The target is the protein component of ribonuclease P from Verrucomicrobiota, part of the enzyme that trims the 5′ leader from precursor tRNA. The site spans the face of a β-sheet and its neighbouring helices and loops, a largely nonpolar surface bordered by arginines.

Target sequence: MSKSTSPDTPRPNNGRLRFPKSARLRNSGDFTRVRDQGKASQTRLLRVGILRSDDVFNARIGIITSRRVGGAVIRSKVRRRLREIVRLCRETMSPGASVVIVAKSAAATATFEELKSEWLLLARRLSILPSAE

Starting minibinder, 66 residues: SEEEDQAFFLLDIALEAAMSGDAGEVEAGRRLFEELQRTYTPRSEEARREAEELSRNIREALAAHQ

Modelled complex:
């Protein structure tokens, strides 16, 4: 049963820190899956990981803001910016992988363009987005 | 390195699990954290400091859950 903040959405907008279900740890099988199937890369501002899924239609994107990013207002701002950056490239993103984006403490003072640049770099490195020509 | 990036990603996962408020997720996060402490050794001074900071945060989250 999904809860929704709008009648057309099966899930609320991810304004809260939230893992994709495929990345959540519930038992030892989940631990093994994350360890064996996960790929990750990082920059100064962001850490990004992917988890392959056998069900390509359940791929999800989670955004985590570390407590070191700041208080709730700052974390919400960073989260909103990352969601917008991802939305702008959504149509070109590779299906079939759940993606987790972790904002590191330096993201609190980063510009939107800096966050976008580092996301694109990491997303291309992890094959979430196609390589540029 | 890829191994180091994955270790830090898994530390982030463990911290989120430890902060989740769900006993099953907290326990899974604890086990992941303990495994990483045994198996991952940072290869630079910068990585060592970052791993120590994350580990401290995980321990604090685990302690607060009790």
């Amino acid at each position: 049963m999904s809860k929704s903040t709008s009648p057309d959405t099966p899930r609320p907008n991810n304004g809260r820190l939230r893992f994709p279900k495929s990345a959540r740890l519930r038992n030892s099988g989940d631990f093994t899956r994350v360890r064996d199937q996960g790929k990750a890369s990082q920059t100064r501002l962001l850490r990004v990981g992917i988890l392959r899924s056998d069900d390509v239609f359940n791929a999800r994107i989670g955004i985590i803001t570390s407590r070191r990013v700041g208080g709730a207002v700052i974390r919400s701002k960073v989260r909103r910016r990352l969601r917008e950056i991802v939305r702008l490239c959504r149509e070109t993103m590779s299906p079939g992988a759940s993606v987790v984006i972790v904002a590191k403490s330096a993201a609190a003072t980063a510009t939107f363009e800096e966050l976008k640049s580092e996301w694109l770099l990491l997303a291309r490195r992890l094959s979430i987005l196609p390589s540029a020509e | 390195s890829e191994e180091e990036d994955q270790a830090f990603f898994l530390l982030d996962i463990a911290l989120e699990a430890a902060m989740s408020g769900d006993a099953g997720e907290v326990e899974a996060g604890r086990r992941l954290f303990e495994e990483l402490q045994r198996t991952y050794t940072p290869r630079s001074e910068e990585a060592r400091r970052e791993a120590e900071e994350l580990s401290r945060n995980i321990r604090e989250a685990l302690a607060a859950h009790q």

Every structure and binding outcome described here comes from computational prediction, and none from measurement. In the starting design, binder helix 1 lays Phe9, Leu10 and Ile13 against target residues including Val100, Val34 and Phe19. Helix 2 covers target Leu25 and Phe31, and helix 3 reaches target Arg47 and Arg68. Each round makes substitutions in the running best binder, and these are carried forward only if the variant ranks higher.

Round 1 changes Asp5 to Glu in helix 1. Against the target, the variant is predicted to perform worse than the starting design. Asp5 rests on target Ala40 and Ser41 and hydrogen-bonds to Gln42, whereas Glu5 leaves Ala40 and moves its hydrogen bond to Ser41. The charge is unchanged, so the extra methylene probably fits this strand less well.

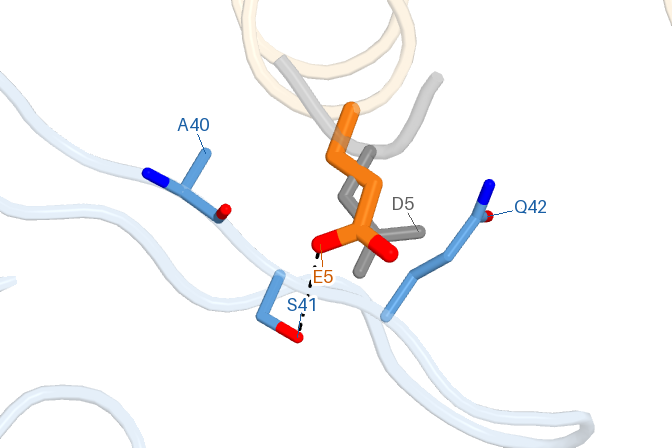
Asp5 to Glu, with the old side chain gray, the new one orange and target Ala40, Ser41 and Gln42 blue. In every panel, a dashed line is a polar contact in that particular model; the text counts only contacts that most of the models share.

Round 2 combines Gln6 to Ser, Phe8 to Trp and Asp12 to Trp in helix 1. With these in place, predicted engagement is far worse, and no reliable binding mode emerges. Originally, Gln6 hydrogen-bonds to the target backbone, while Phe8 lies against target Arg47 and Asp12 pairs with its charge. Two indoles may crowd that arginine, although the effects cannot be separated.

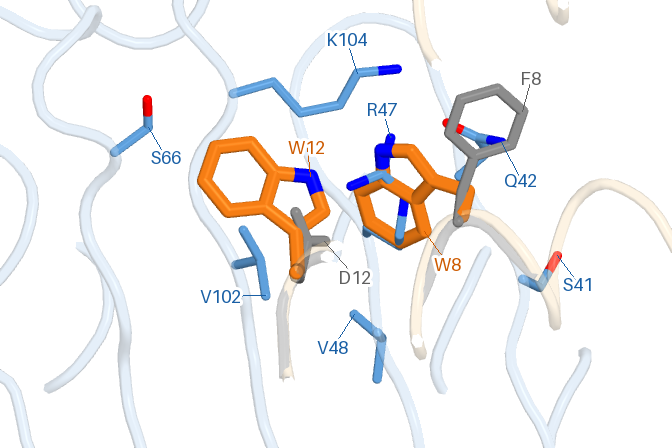
Asp12 to Trp and Phe8 to Trp, laid onto the earlier pose near target Gln42, Arg47 and Val102.

Round 3 changes Phe9 to Leu, Asp12 to Leu and, in a loop, Arg43 to Lys. Modelled binding gets far worse, and the binder cannot be placed with confidence. Arg43 has no stable target contact, so the likelier causes are removal of the ring lying over target Gly49 and Val100 and of the carboxylate paired with target Arg47.

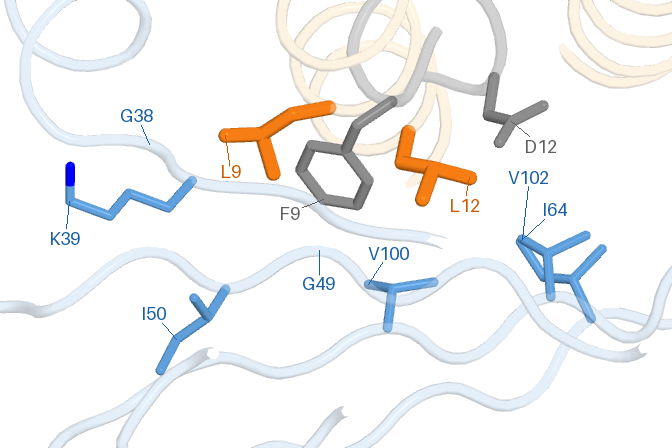
Phe9 to Leu and Asp12 to Leu, with target Gly49, Ile64, Val100 and Val102.

Round 4 changes Ala17 to Gln in helix 1, which pushes predicted binding upward. Alanine only grazes target Phe19, whereas glutamine lies against Phe19 and Arg24 and hydrogen-bonds to the Leu25 backbone. Its reach and polar tip apparently outweigh the loss of a hydrogen bond from binder Gln6 to target Arg35. This variant becomes the running best.

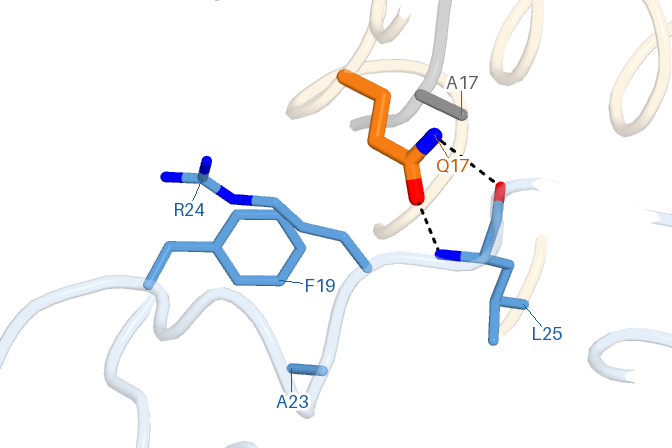
Ala17 to Gln, with target Phe19, Ala23, Arg24 and Leu25.

Round 5 combines Glu16 to Thr in helix 1 with Ala28 to Ile and Glu35 to Asp in helix 2. The variant is predicted to perform on par with the running best and is not retained. On the target, Thr16 still meets Phe19 and Ile64, Ile28 adds Leu25, and Asp35 gains a salt bridge to Arg35. Losses elsewhere, including the bridge from binder Glu50 to target Arg68, may cancel these gains.

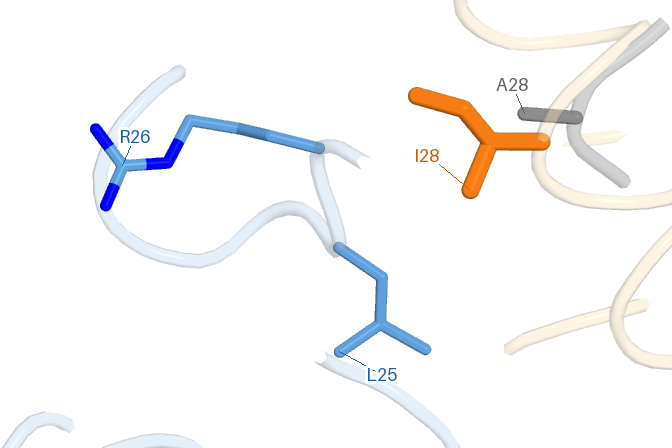
Ala28 to Ile, with target Leu25 and Arg26.

Round 6 changes Gln6 to Asn, Asp12 to Ser and Met19 to Glu in helix 1. With these in place, the modelled target is engaged better, and all three are carried forward. Asn6 keeps a hydrogen bond to the backbone of target Val34 and adds one to Ala40. Ser12 trades the salt bridge with target Arg47 for a hydrogen bond, while Glu19 turns simple packing against target Arg67 into a salt bridge. Both the shorter amide and the new charge pair plausibly contribute.

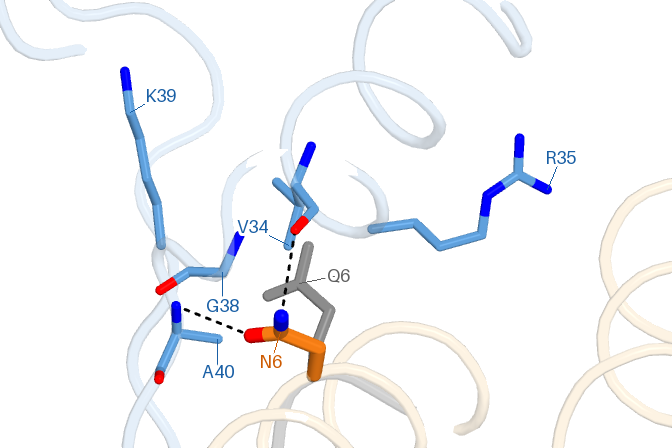
Gln6 to Asn, with target Val34, Gly38 and Ala40.

Round 7 changes Phe9 to Tyr, Ile13 to Trp and Glu19 to Trp. Predicted binding gets far worse, leaving no dependable model of the complex. In the running best, Phe9 sits among target valines, Ile13 meets target Leu25, and Glu19 pairs with target Arg67. A buried hydroxyl, excess bulk or the missing charge could each be responsible.

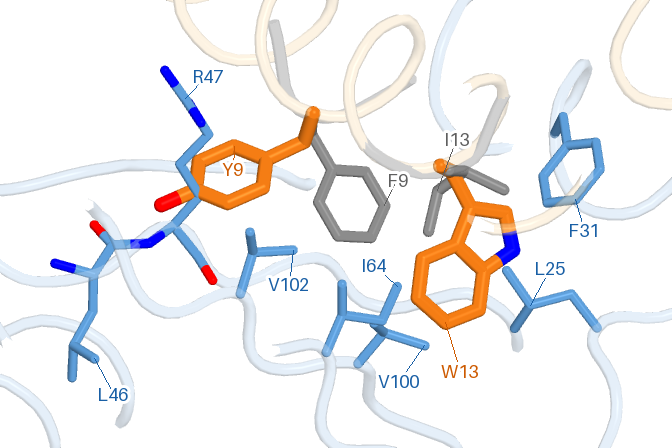
Phe9 to Tyr and Ile13 to Trp, laid onto the earlier pose near target Leu25, Phe31, Val100 and Val102.

Round 8 pairs Glu16 to Ala in helix 1 with Leu54 to Ser in helix 3. The pair moves computed binding upward and is retained. Ala16 keeps contact with target Ile64 and adds Phe19, while Ser54 gives up a marginal contact with target Arg47. Binder Leu15 and Glu19 now reach target Ser66. A very small residue at 16 may let the helix settle closer than glutamate or threonine does, although Ser54 could also contribute.

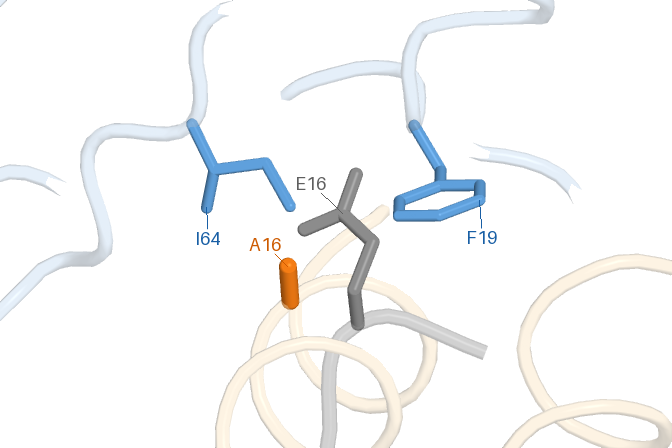
Glu16 to Ala, with target Phe19 and Ile64.

Round 9 changes Asp5 to Tyr, Asn6 to Phe and, in helix 3, His65 to Gln. The variant is predicted to perform worse than the running best. Tyr5 shifts from target Ala40 toward Gln42, and position 65 stays off the interface. Phe6 spreads over target residues including Val34, Gly38 and Ala40, but cannot hydrogen-bond to their backbone as Asn6 does. Broader packing may be a poor exchange for those bonds.

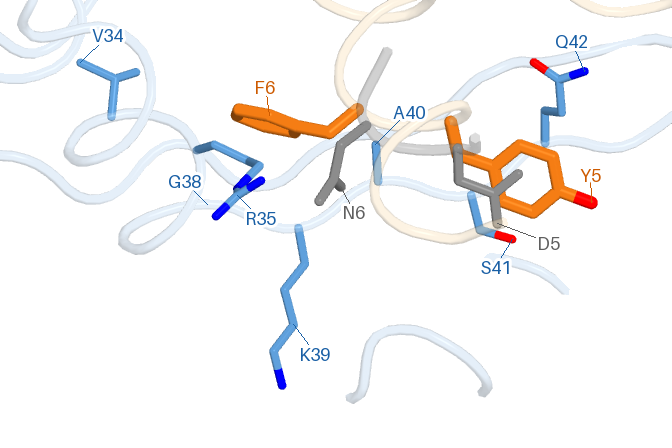
Asn6 to Phe and Asp5 to Tyr, with target Val34, Gly38, Ala40 and Gln42.

Round 10 combines Phe8 to Trp, Ile13 to Tyr and His65 to Tyr. With these in place, modelled engagement is far worse and the binder's position becomes uncertain. Beforehand, Phe8 touches target Arg47, Ile13 touches target Phe19, and His65 has no steady partner. As in rounds 2 and 7, larger rings at 8 or 13 may lack room, but neither is tested alone.

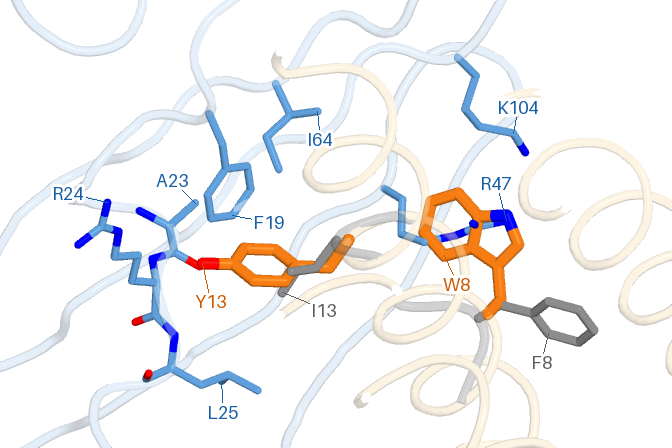
Ile13 to Tyr and Phe8 to Trp, laid onto the earlier pose near target Phe19, Leu25 and Arg47.

Round 11 changes Phe8 to Leu, Glu19 to Arg and, in helix 2, Glu25 to Arg. Computed binding gets far worse, with no trustworthy placement. In the running best, Phe8 leans on target Arg47, Glu19 lies against target Arg67, and Glu25 forms a salt bridge with target Arg24. Reversing both charges beside these arginines probably introduces repulsion.

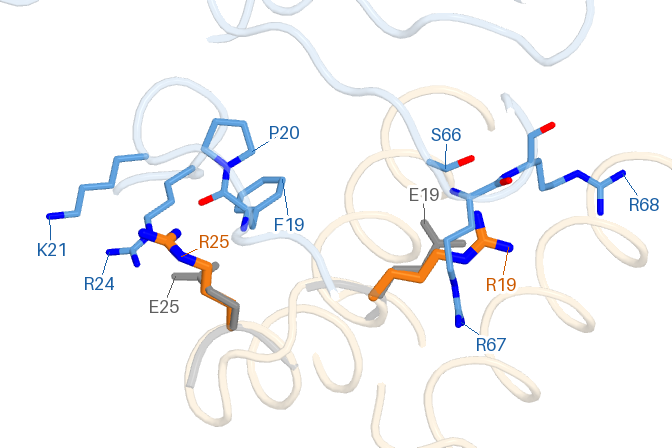
Glu25 to Arg and Glu19 to Arg, laid onto the earlier pose near target Arg24, Arg67 and Arg68.

Round 12 changes Gln17 to Ala and Ser20 to Asn in helix 1, pushing predicted binding downward. Position 17 loses its contact with target Phe19, and position 20 no longer brushes the target loop from Arg16 to Phe19. Binder Leu10 and Leu36 also leave target Phe31. The decline is consistent with the benefit of glutamine in round 4.

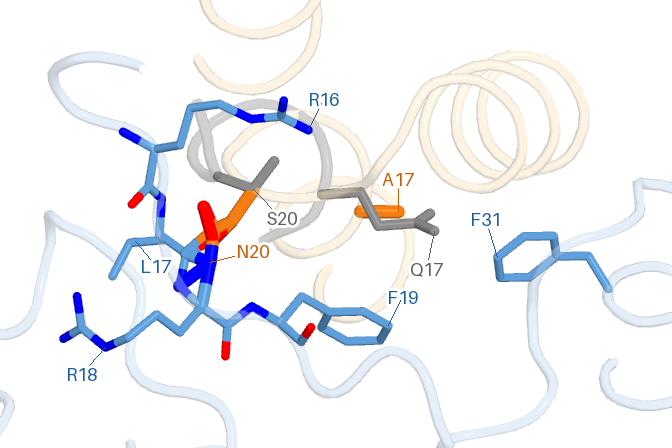
Ser20 to Asn and Gln17 to Ala, with target Arg16, Arg18, Phe19 and Phe31.

Round 13 pairs Gln17 to Ala with Asn57 to Glu in helix 3. The variant is expected to perform worse than the running best. Glu57 converts packing against target Arg68 into a salt bridge, but Ala17 scarcely reaches target Phe19, and binder Ser12 loses its hydrogen bond to target Arg47. Any benefit from the new charge pair appears too small to compensate.

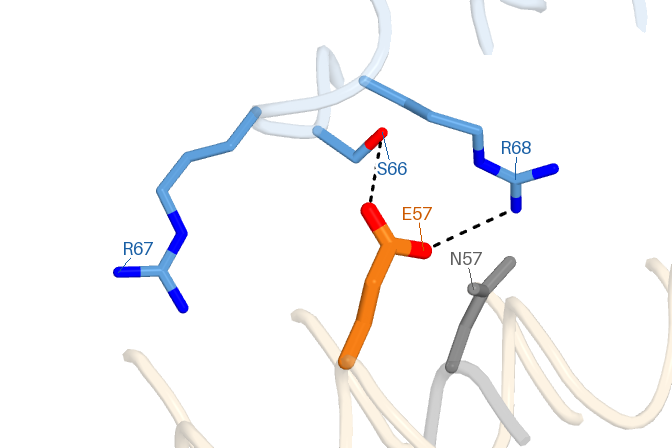
Asn57 to Glu, with target Ser66, Arg67 and Arg68.

Round 14 combines Phe8 to Glu with Glu50 to Asp and Ala61 to Tyr in helix 3. With these in place, the target is predicted to be engaged less well. Glu8 gains a salt bridge to target Arg47, but the shorter Asp50 loses its own. Tyr61 reaches target Arg67, while binder Asn57 leaves target Arg68. The bridge to Arg47 is thus only relocated, possibly at the cost of nonpolar cover from position 8.

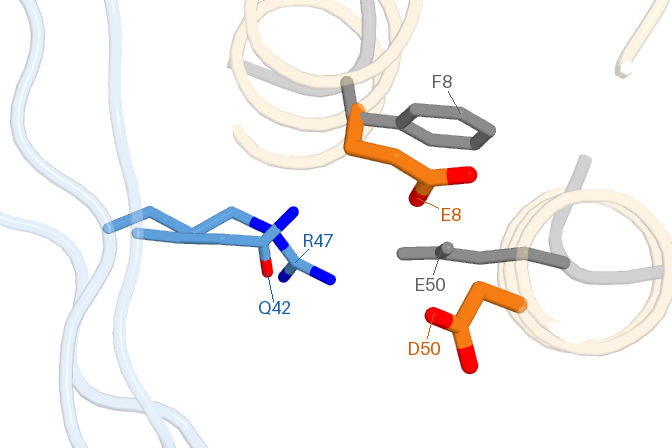
Phe8 to Glu and Glu50 to Asp, with target Gln42 and Arg47.

Round 15 changes Asn6 to Gln, Phe9 to Leu and Ser20 to Asn. Modelled binding gets far worse. Gln6 keeps the backbone hydrogen bond to target Val34 but loses those to Gly38 and Ala40. Leu9 still meets target Ala40, Gly49 and Val100 but no longer Val34, Arg47, Val48 or Val102, and Asn20 makes no lasting contact. Together with round 3, this suggests that leucine underfills the space taken by the phenyl ring.

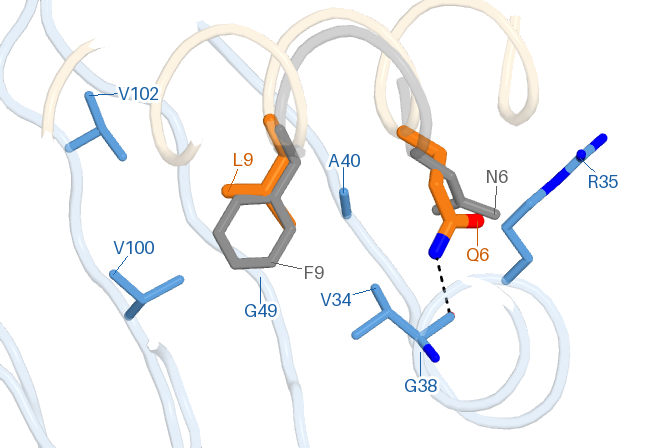
Phe9 to Leu and Asn6 to Gln, with target Val34, Ala40, Gly49 and Val100.

Round 16 changes Glu4 to Asp, Phe8 to Leu and Glu50 to Gln. The set pushes predicted binding upward and is retained. Position 4 in helix 1 remains off the interface, and Leu8 preserves packing against target Arg47. Gln50, whose amide can both donate and accept, replaces a salt bridge to Arg47 with hydrogen bonds to target Gln42 and Arg47. No single substitution can be credited, but the tolerance of Leu8 points to the charge reversals as the likely problem in round 11.

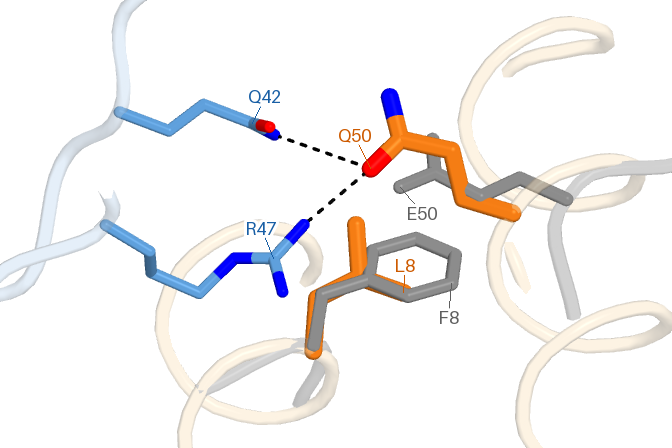
Glu50 to Gln and Phe8 to Leu, with target Gln42 and Arg47.

The round 16 variant is the best overall, ranking far above the start with a confidently predicted interface. It carries Asp4, Asn6, Leu8, Ser12, Ala16, Gln17, Glu19, Gln50 and Ser54 in place of the starting residues.

Final sequence: SEEDDNALFLLSIALAQAESGDAGEVEAGRRLFEELQRTYTPRSEEARRQAEESSRNIREALAAHQ

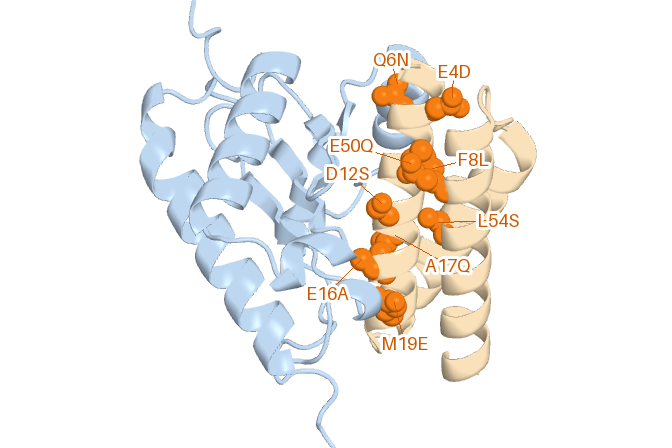
The final complex, with the target pale blue, the binder pale orange and side chains that differ from the start as orange spheres.

The predictions favor a binder whose first helix carries the interface with closely fitted side chains: phenylalanine at 9 on the sheet, aliphatic residues at 10 and 13, and a small residue at 16. Around this core they favor asparagine at 6 for hydrogen bonds to the target backbone and glutamine at 17 against target Phe19, the only gain isolated by a single substitution. Leucines at 32 and 36 cover target Phe31.

At the basic rim, the preferred design has glutamates at 19 and 25, yet meets target Arg47 with neutral Leu8, Ser12 and Gln50, so an added salt bridge does not guarantee better predicted binding. Lengthening Asp5 to Glu is disfavored on its own. Combined substitutions further suggest avoiding leucine or tyrosine at 9, tryptophan at 8 or 12, aromatic residues at 6 or 13, and positive charge at 19 and 25.